Tuning a minibinder against a Streptomyces DUF2087 protein

The target is a DUF2087 domain-containing protein from Streptomyces, possibly a single domain of it: MSAHVWVGVMYRTQPPVPHELRGFLQDGRLLRLPAKYGKQLLVLDYLARAAFEPDRIYDEPAVNDILRGWCERGQTDHAAVRRALVEAAQLRRDPVQGWYWRAED

The starting binder has 67 residues: DEEQEIRELIRDIKRILRRIARRARRSGGDPNASARNANQIRKAQELLERLEARLRRRRRERRRAEQ

The two are predicted to dock like this:
């Protein structure tokens, strides 16, 4: 049994939040998206790496479930965050089937 | 360029498919992991088929435009 199974409260194995992003990201939650574009891109990069596994294809309900968890008690709608992740090229999307995967690198 | 974008998506899906297949070989004893991996392989294969067909169509259209 992997260590991830015993952490049922989603103690996600997450990279440390950079100091400059701590006003936006705390305790596995996205509090808000930055208004400044450059900082917004950094938040979205972190979120993609922390929220989604590499080499996995997600349908839209699964993406929404993950992002709703991140957006809980935050100021940002999960659908807006999903669109921002695609626009920033952090998630790739197949427009026909609505399948998503995390961008490489 | 739409053709370039399709090629990038194909590259992503091929890489993903290889990595899922490797993971599936390593986890063949767990029925739940096997089901998840099989579903992921089917999705990746279906997406790859559609993208490759779309790429072939775009190339055919480009060749006809050059005549």
């Amino acid at each position: 049994m992997s260590a991830h199974v015993w952490v049922g409260v989603m103690y996600r194995t997450q990279p440390p939040v950079p100091h400059e992003l701590r006003g936006f990201l705390q305790d596995g939650r996205l509090l808000r998206l930055p208004a400044k574009y450059g900082k917004q891109l950094l938040v979205l990069d972190y979120l993609a790496r922390a929220a989604f596994e590499p080499d996995r294809i997600y349908d839209e309900p699964a993406v929404n479930d993950i992002l709703r968890g991140w957006c809980e008690r935050g100021q940002t709608d999960h659908a807006a965050v999903r669109r921002a992740l695609v626009e920033a090229a952090q998630l790739r999307r197949d427009p026909v089937q609505g399948w998503y995967w995390r961008a490489e690198d | 360029d739409e053709e370039q974008e399709i090629r990038e998506l194909i590259r992503d899906i091929k890489r993903i498919l290889r990595r899922i297949a490797r993971r599936a070989r390593r986890s063949g004893g767990d029925p739940n992991a096997s089901a998840r991996n099989a579903n992921q392989i089917r999705k990746a294969q279906e997406l790859l088929e559609r993208l490759e067909a779309r790429l072939r169509r775009r190339r055919r259209e480009r060749r006809r435009a050059e005549q």

Two binder helices face a site made of the target's strand residues Arg92, Asp94, Trp99 and Trp101 and its loop residues Pro54, Asp55, Arg56, Ile57, Val96, Gln97 and Glu104. In what follows, residues numbered up to 50 are the binder's and higher ones are the target's. All structures and binding changes are computed, and none has been checked by experiment. Each step makes a swap in the incumbent, the best design so far.

1. In helix 1, Asp12 forms a salt bridge with the target's Arg92, and both hydrogen-bonds to and rests against Trp101. If only gains in predicted binding are worth keeping, does Asp12→Trp qualify? Result: It doesn't; predicted binding falls sharply. No reliable bound structure emerges. A bulky indole cannot pair with arginine as a carboxylate does, and it may also crowd Trp101.

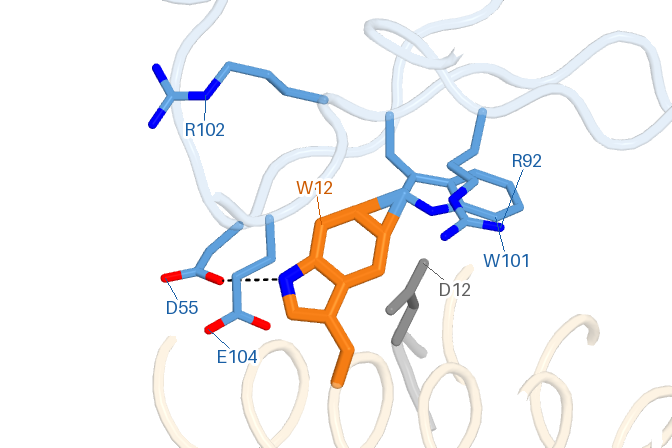
Asp12→Trp near the target's Arg92 and Trp101, with the old side chain gray, the new one orange and target residues blue. Dashes in these pictures mark polar contacts in a single prediction; some don't hold up in repeat predictions, and the text doesn't count them.

2. Next door, Ile13 lies against the target's Trp101. Is the Ile13→Leu variant predicted to bind more tightly than the incumbent? Result: No, it is predicted to bind more weakly. Leucine still touches Trp101, and Arg23 and Arg50 gain hydrogen bonds, but the Asp12–Trp101 hydrogen bond and Arg50–Asp94 salt bridge disappear. The different branching may shift how the helices sit.

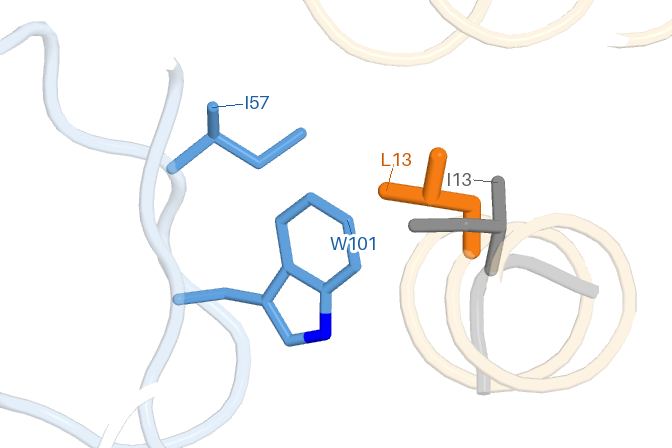
Ile13→Leu beside the target's Ile57 and Trp101.

3. Ile16, a turn further along helix 1, contacts the target's Asp55 and Trp101. Could Ile16→Val boost affinity? Result: No, the prediction is reduced binding. Valine touches Ile57 instead, while Arg23 takes over Arg19's salt bridge to Asp55. Being a carbon shorter, valine probably cannot span the gap between loop and strand.

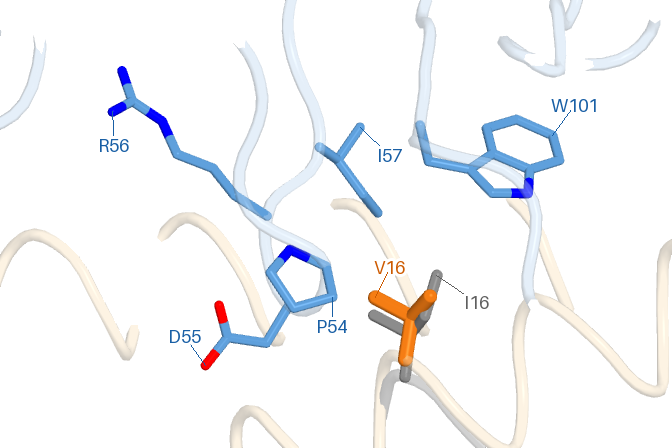
Ile16→Val with the target's Asp55, Ile57 and Trp101.

4. Ile16 therefore remains against Asp55 and Trp101. Is Ile16→Phe an upgrade? Result: No, it is a large predicted downgrade. The complex cannot be modelled with confidence. A broad, rigid ring may be too much for this space, even though it is hydrophobic.

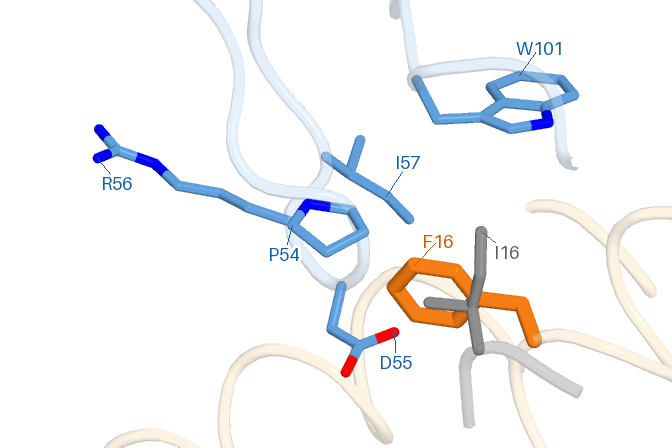
Ile16→Phe with the target's Asp55, Ile57 and Trp101.

5. Back at Ile13, the partner is the ring of Trp101. Does Ile13→His impair binding? Result: Yes, predicted binding is badly impaired, and the binder's placement becomes uncertain. A flat, polar imidazole is likely a poor substitute where even leucine falls short of isoleucine.

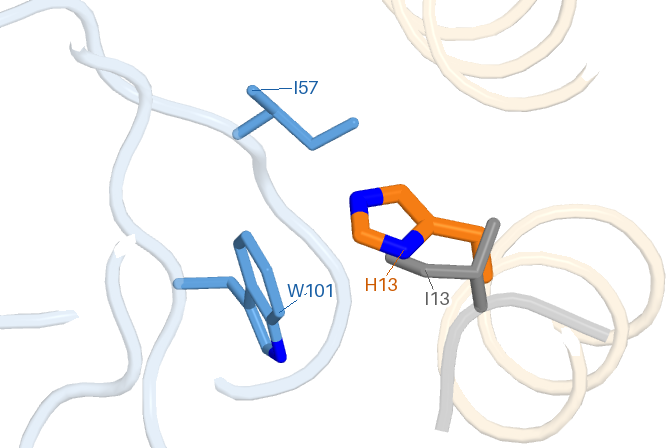
Ile13→His beside the target's Ile57 and Trp101.

6. On helix 2, Leu47 sits against the target's Asp94 and Trp101. Tighter or looser after Leu47→Tyr? Result: Much looser, by prediction. No convincing docked arrangement is found, which suggests that tyrosine's ring and hydroxyl need more room than the strand surface leaves.

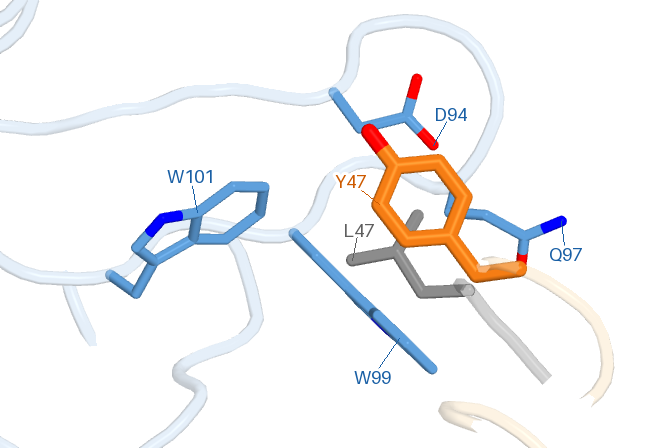
Leu47→Tyr facing the target's Asp94, Trp99 and Trp101.

7. Arg19 in helix 1 lies along the target's Asp55 and forms salt bridges with it and with Glu104. Does Arg19→Phe earn a place by improving binding? Result: It doesn't; predicted binding drops steeply, with no dependable model of the complex. Phenylalanine presumably leaves these acidic groups without their positive partner.

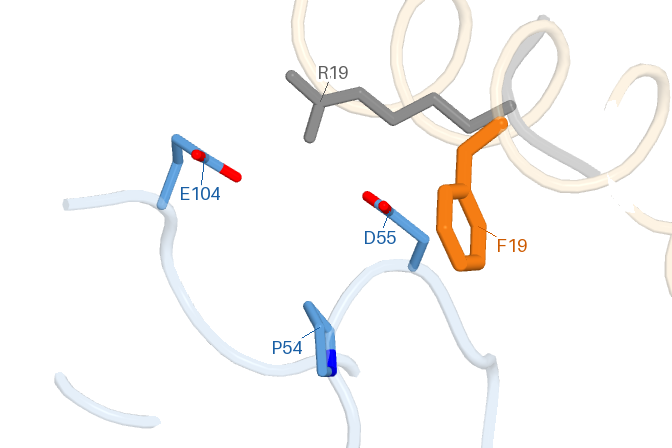
Arg19→Phe laid onto the earlier design's pose, near the target's Asp55 and Glu104.

8. Glu8, early in helix 1, has no steady contact with the target. Does the Glu8→Arg variant bind more tightly than the incumbent? Result: Yes, it is predicted to, and it becomes the incumbent. Arg8 settles against the target's Arg92 despite their like charges, while Arg50 loses its salt bridge to Asp94. Arginines can stack their flat ends, but these contacts do not clearly explain the gain.

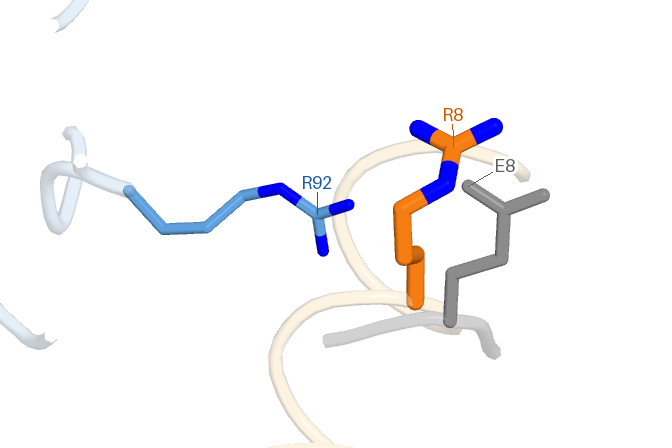
Glu8→Arg next to the target's Arg92.

9. In this incumbent, Leu47 touches the target's Trp99 as well as Asp94 and Trp101. Could Leu47→Arg raise affinity? Result: No, computed binding is greatly reduced, and the binder finds no well-defined position. Although Asp94 offers an opposite charge, a long, charged side chain probably fits poorly against the tryptophans.

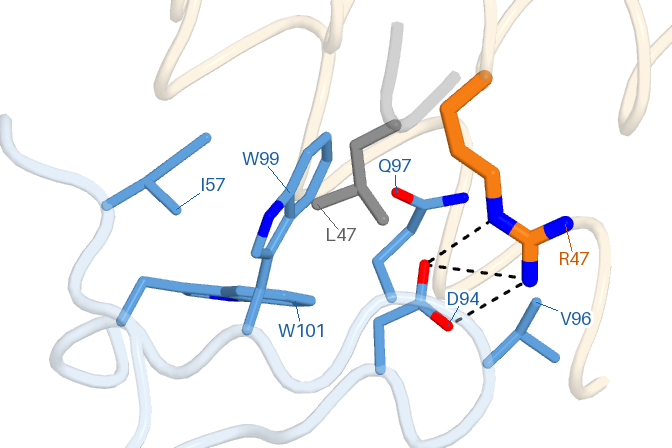
Leu47→Arg among the target's Asp94, Trp99 and Trp101.

10. Gln40 in helix 2 contacts the target's Arg56 and Ile57 and hydrogen-bonds to the Ile57 backbone. Is Gln40→Pro an upgrade? Result: No, it is a severe predicted downgrade, without a trustworthy bound model. Proline cannot make that hydrogen bond and may also kink the helix.

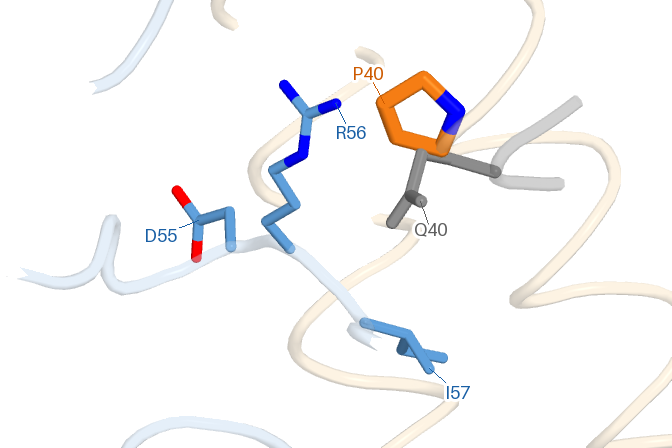
Gln40→Pro beside the target's Arg56 and Ile57.

11. Leu47 still rests on Asp94, Trp99 and Trp101. Does Leu47→Ile impair binding? Result: No, it improves predicted binding, and the new incumbent carries both Arg8 and Ile47. Isoleucine keeps leucine's partners and adds Ile57, which Lys43 now also touches. Glu5–Arg92 and Arg23–Asp55 salt bridges form, while Arg8 leaves Arg92, Leu9 leaves Trp101 and Asp12 loses its hydrogen bond to Trp101. Branching closer to the backbone seems to improve the fit without the bulk of tyrosine or arginine.

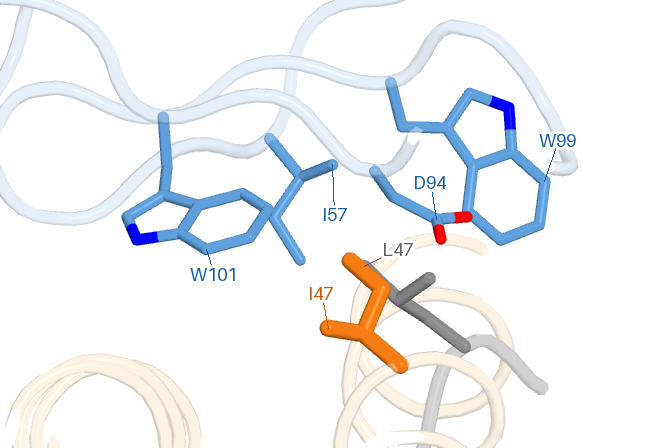
Leu47→Ile with the target's Ile57, Asp94, Trp99 and Trp101.

12. Glu46 in helix 2 leans on the target's Trp99. Tighter or looser after Glu46→Asp? Result: Neither, really, in the prediction, so Glu46 stays. Aspartate also reaches Trp99, and Arg19 gains a salt bridge to Asp55. The extra length of glutamate appears to matter little here.

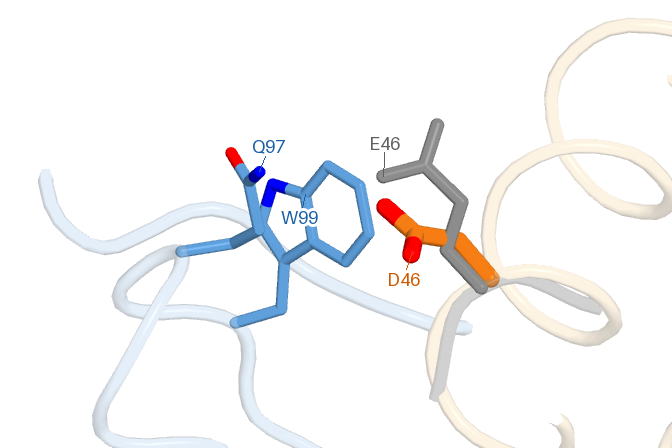
Glu46→Asp near the target's Gln97 and Trp99.

13. Gln40 now lies against Ile57 and still hydrogen-bonds to its backbone. With improved binding as the bar, does Gln40→Met qualify? Result: It doesn't; predicted binding is far weaker. Methionine contacts Arg56 and Ile57, and Asp12 regains its hold on Trp101, but the backbone hydrogen bond is gone. Since proline lacks it too, that bond is the likely reason glutamine suits this spot.

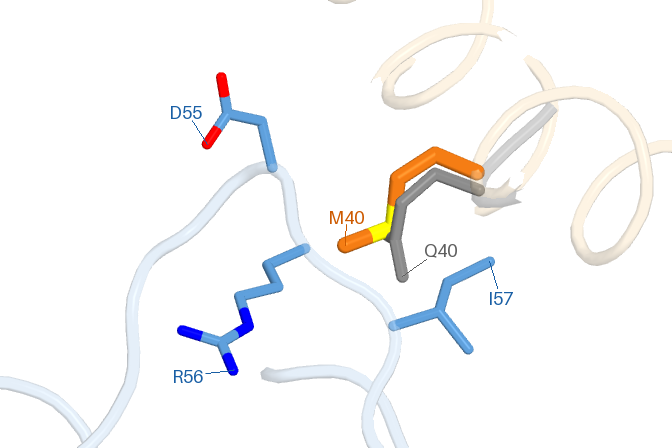
Gln40→Met beside the target's Arg56 and Ile57.

14. Glu5, near the start of helix 1, forms a salt bridge with the target's Arg92. Does the Glu5→Tyr variant bind more tightly than the incumbent? Result: No, predicted binding is essentially unchanged, and Glu5 is retained. Tyrosine only grazes Arg92, and the Asp12–Arg92 and Arg19–Glu104 salt bridges also lapse. The contacts leave it unclear why this costs so little.

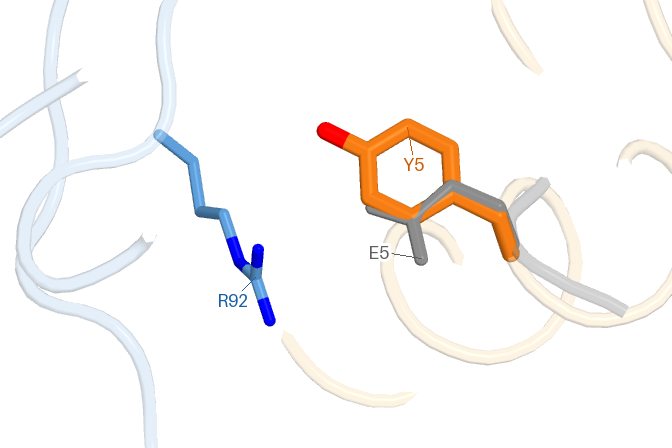
Glu5→Tyr near the target's Arg92.

15. Ala44 in helix 2 just brushes the target's Ile57. Could Ala44→Tyr strengthen binding? Result: No, the prediction is a heavy loss, with no credible bound arrangement. A light contact need not mean spare room: alanine's small size may be what lets the helix approach the loop.

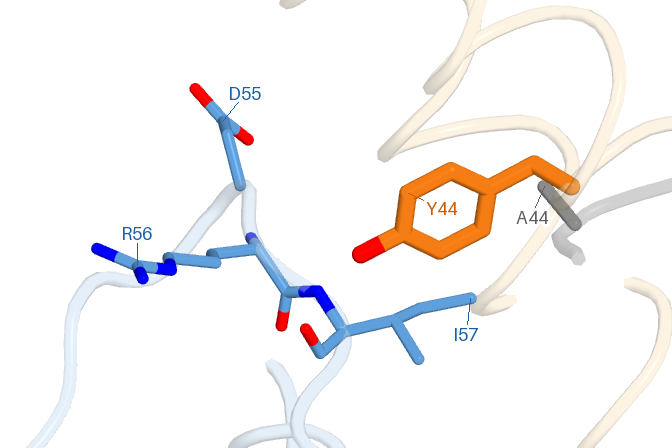
Ala44→Tyr facing the target's Asp55, Arg56 and Ile57.

16. Lys43 in helix 2 lies against the target's Ile57 and Trp99. Is Lys43→Met an upgrade? Result: No, it is a predicted sideways move, so Lys43 remains. Methionine keeps both contacts, while the salt bridge to Asp55 passes from Arg23 to Arg19. Lysine's hydrocarbon stem probably matters more here than its charge.

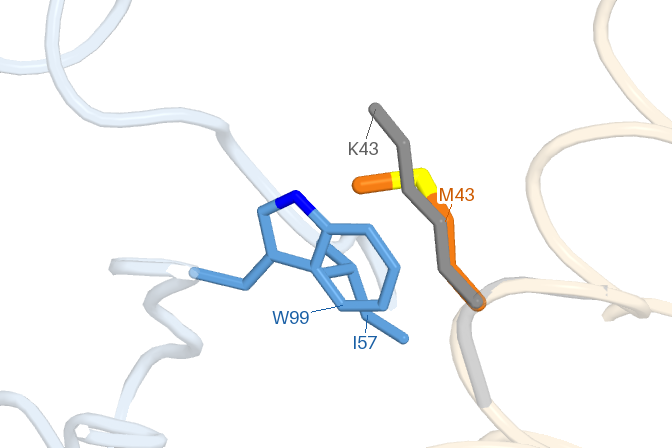
Lys43→Met with the target's Ile57 and Trp99.

17. Ile16 now touches the target's Asp55, Ile57 and Trp101. Does Ile16→Met impair binding? Result: No, predicted binding improves, and the swap is kept. Methionine has the same partners, and the contacts around Asp55 change: Arg19 forms a salt bridge with it, Ile20 packs against it, and Arg23 trades its salt bridge for a hydrogen bond to the backbone. The Asp12–Arg92 bridge and Arg15–Glu104 contact are lost. A long, flexible chain plausibly supplies the reach valine lacks without phenylalanine's rigid bulk.

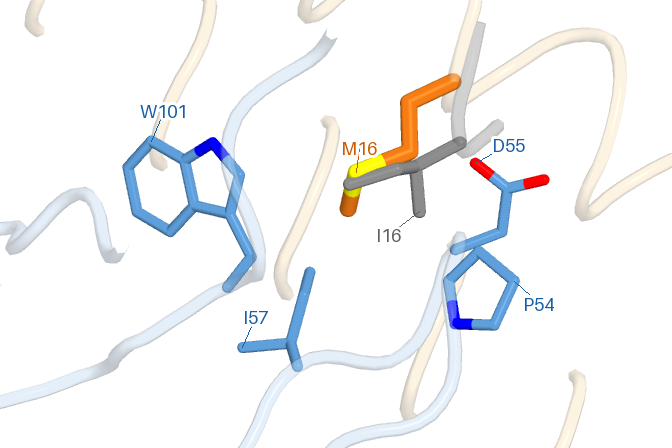
Ile16→Met with the target's Asp55, Ile57 and Trp101.

The best design combines Glu8→Arg, Leu47→Ile and Ile16→Met. Its interface is modelled with confidence, and it is predicted to bind far better than the starting binder.

Its sequence is: DEEQEIRRLIRDIKRMLRRIARRARRSGGDPNASARNANQIRKAQEILERLEARLRRRRRERRRAEQ

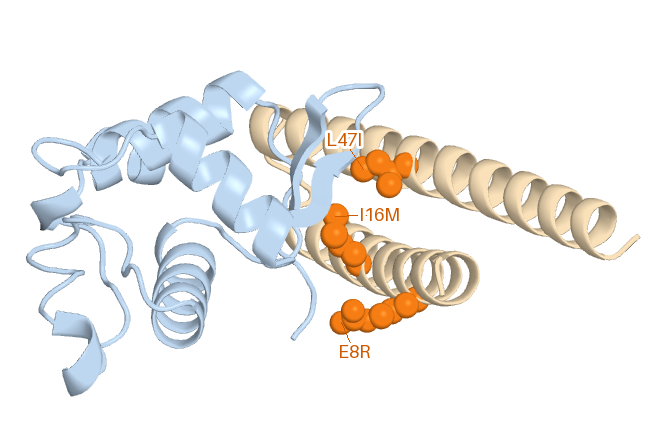
The final complex, with the target pale blue, the binder pale orange and the side chains that differ from the start as orange spheres.

What does this target want from a binder? The predictions favor closely fitted aliphatic side chains over its Ile57, Trp99 and Trp101: isoleucine at binder positions 13 and 47, and flexible methionine at 16. Around them, they favor Gln40 for its hydrogen bond to the Ile57 backbone, Arg19 between the acidic Asp55 and Glu104, and a small residue at 44. Aspartate is much preferred to tryptophan at 12, although its partners shift between designs. Arginine is preferred to glutamate at 8, for unclear reasons, as it makes no steady target contact in the final model.

Positions 5, 43 and 46 look more forgiving, each tolerating the swap tried there. The predictions argue against aromatic rings at 12, 13, 16, 19, 44 and 47, arginine at 47, a shorter side chain at 16, and any replacement at 40 that gives up the backbone hydrogen bond.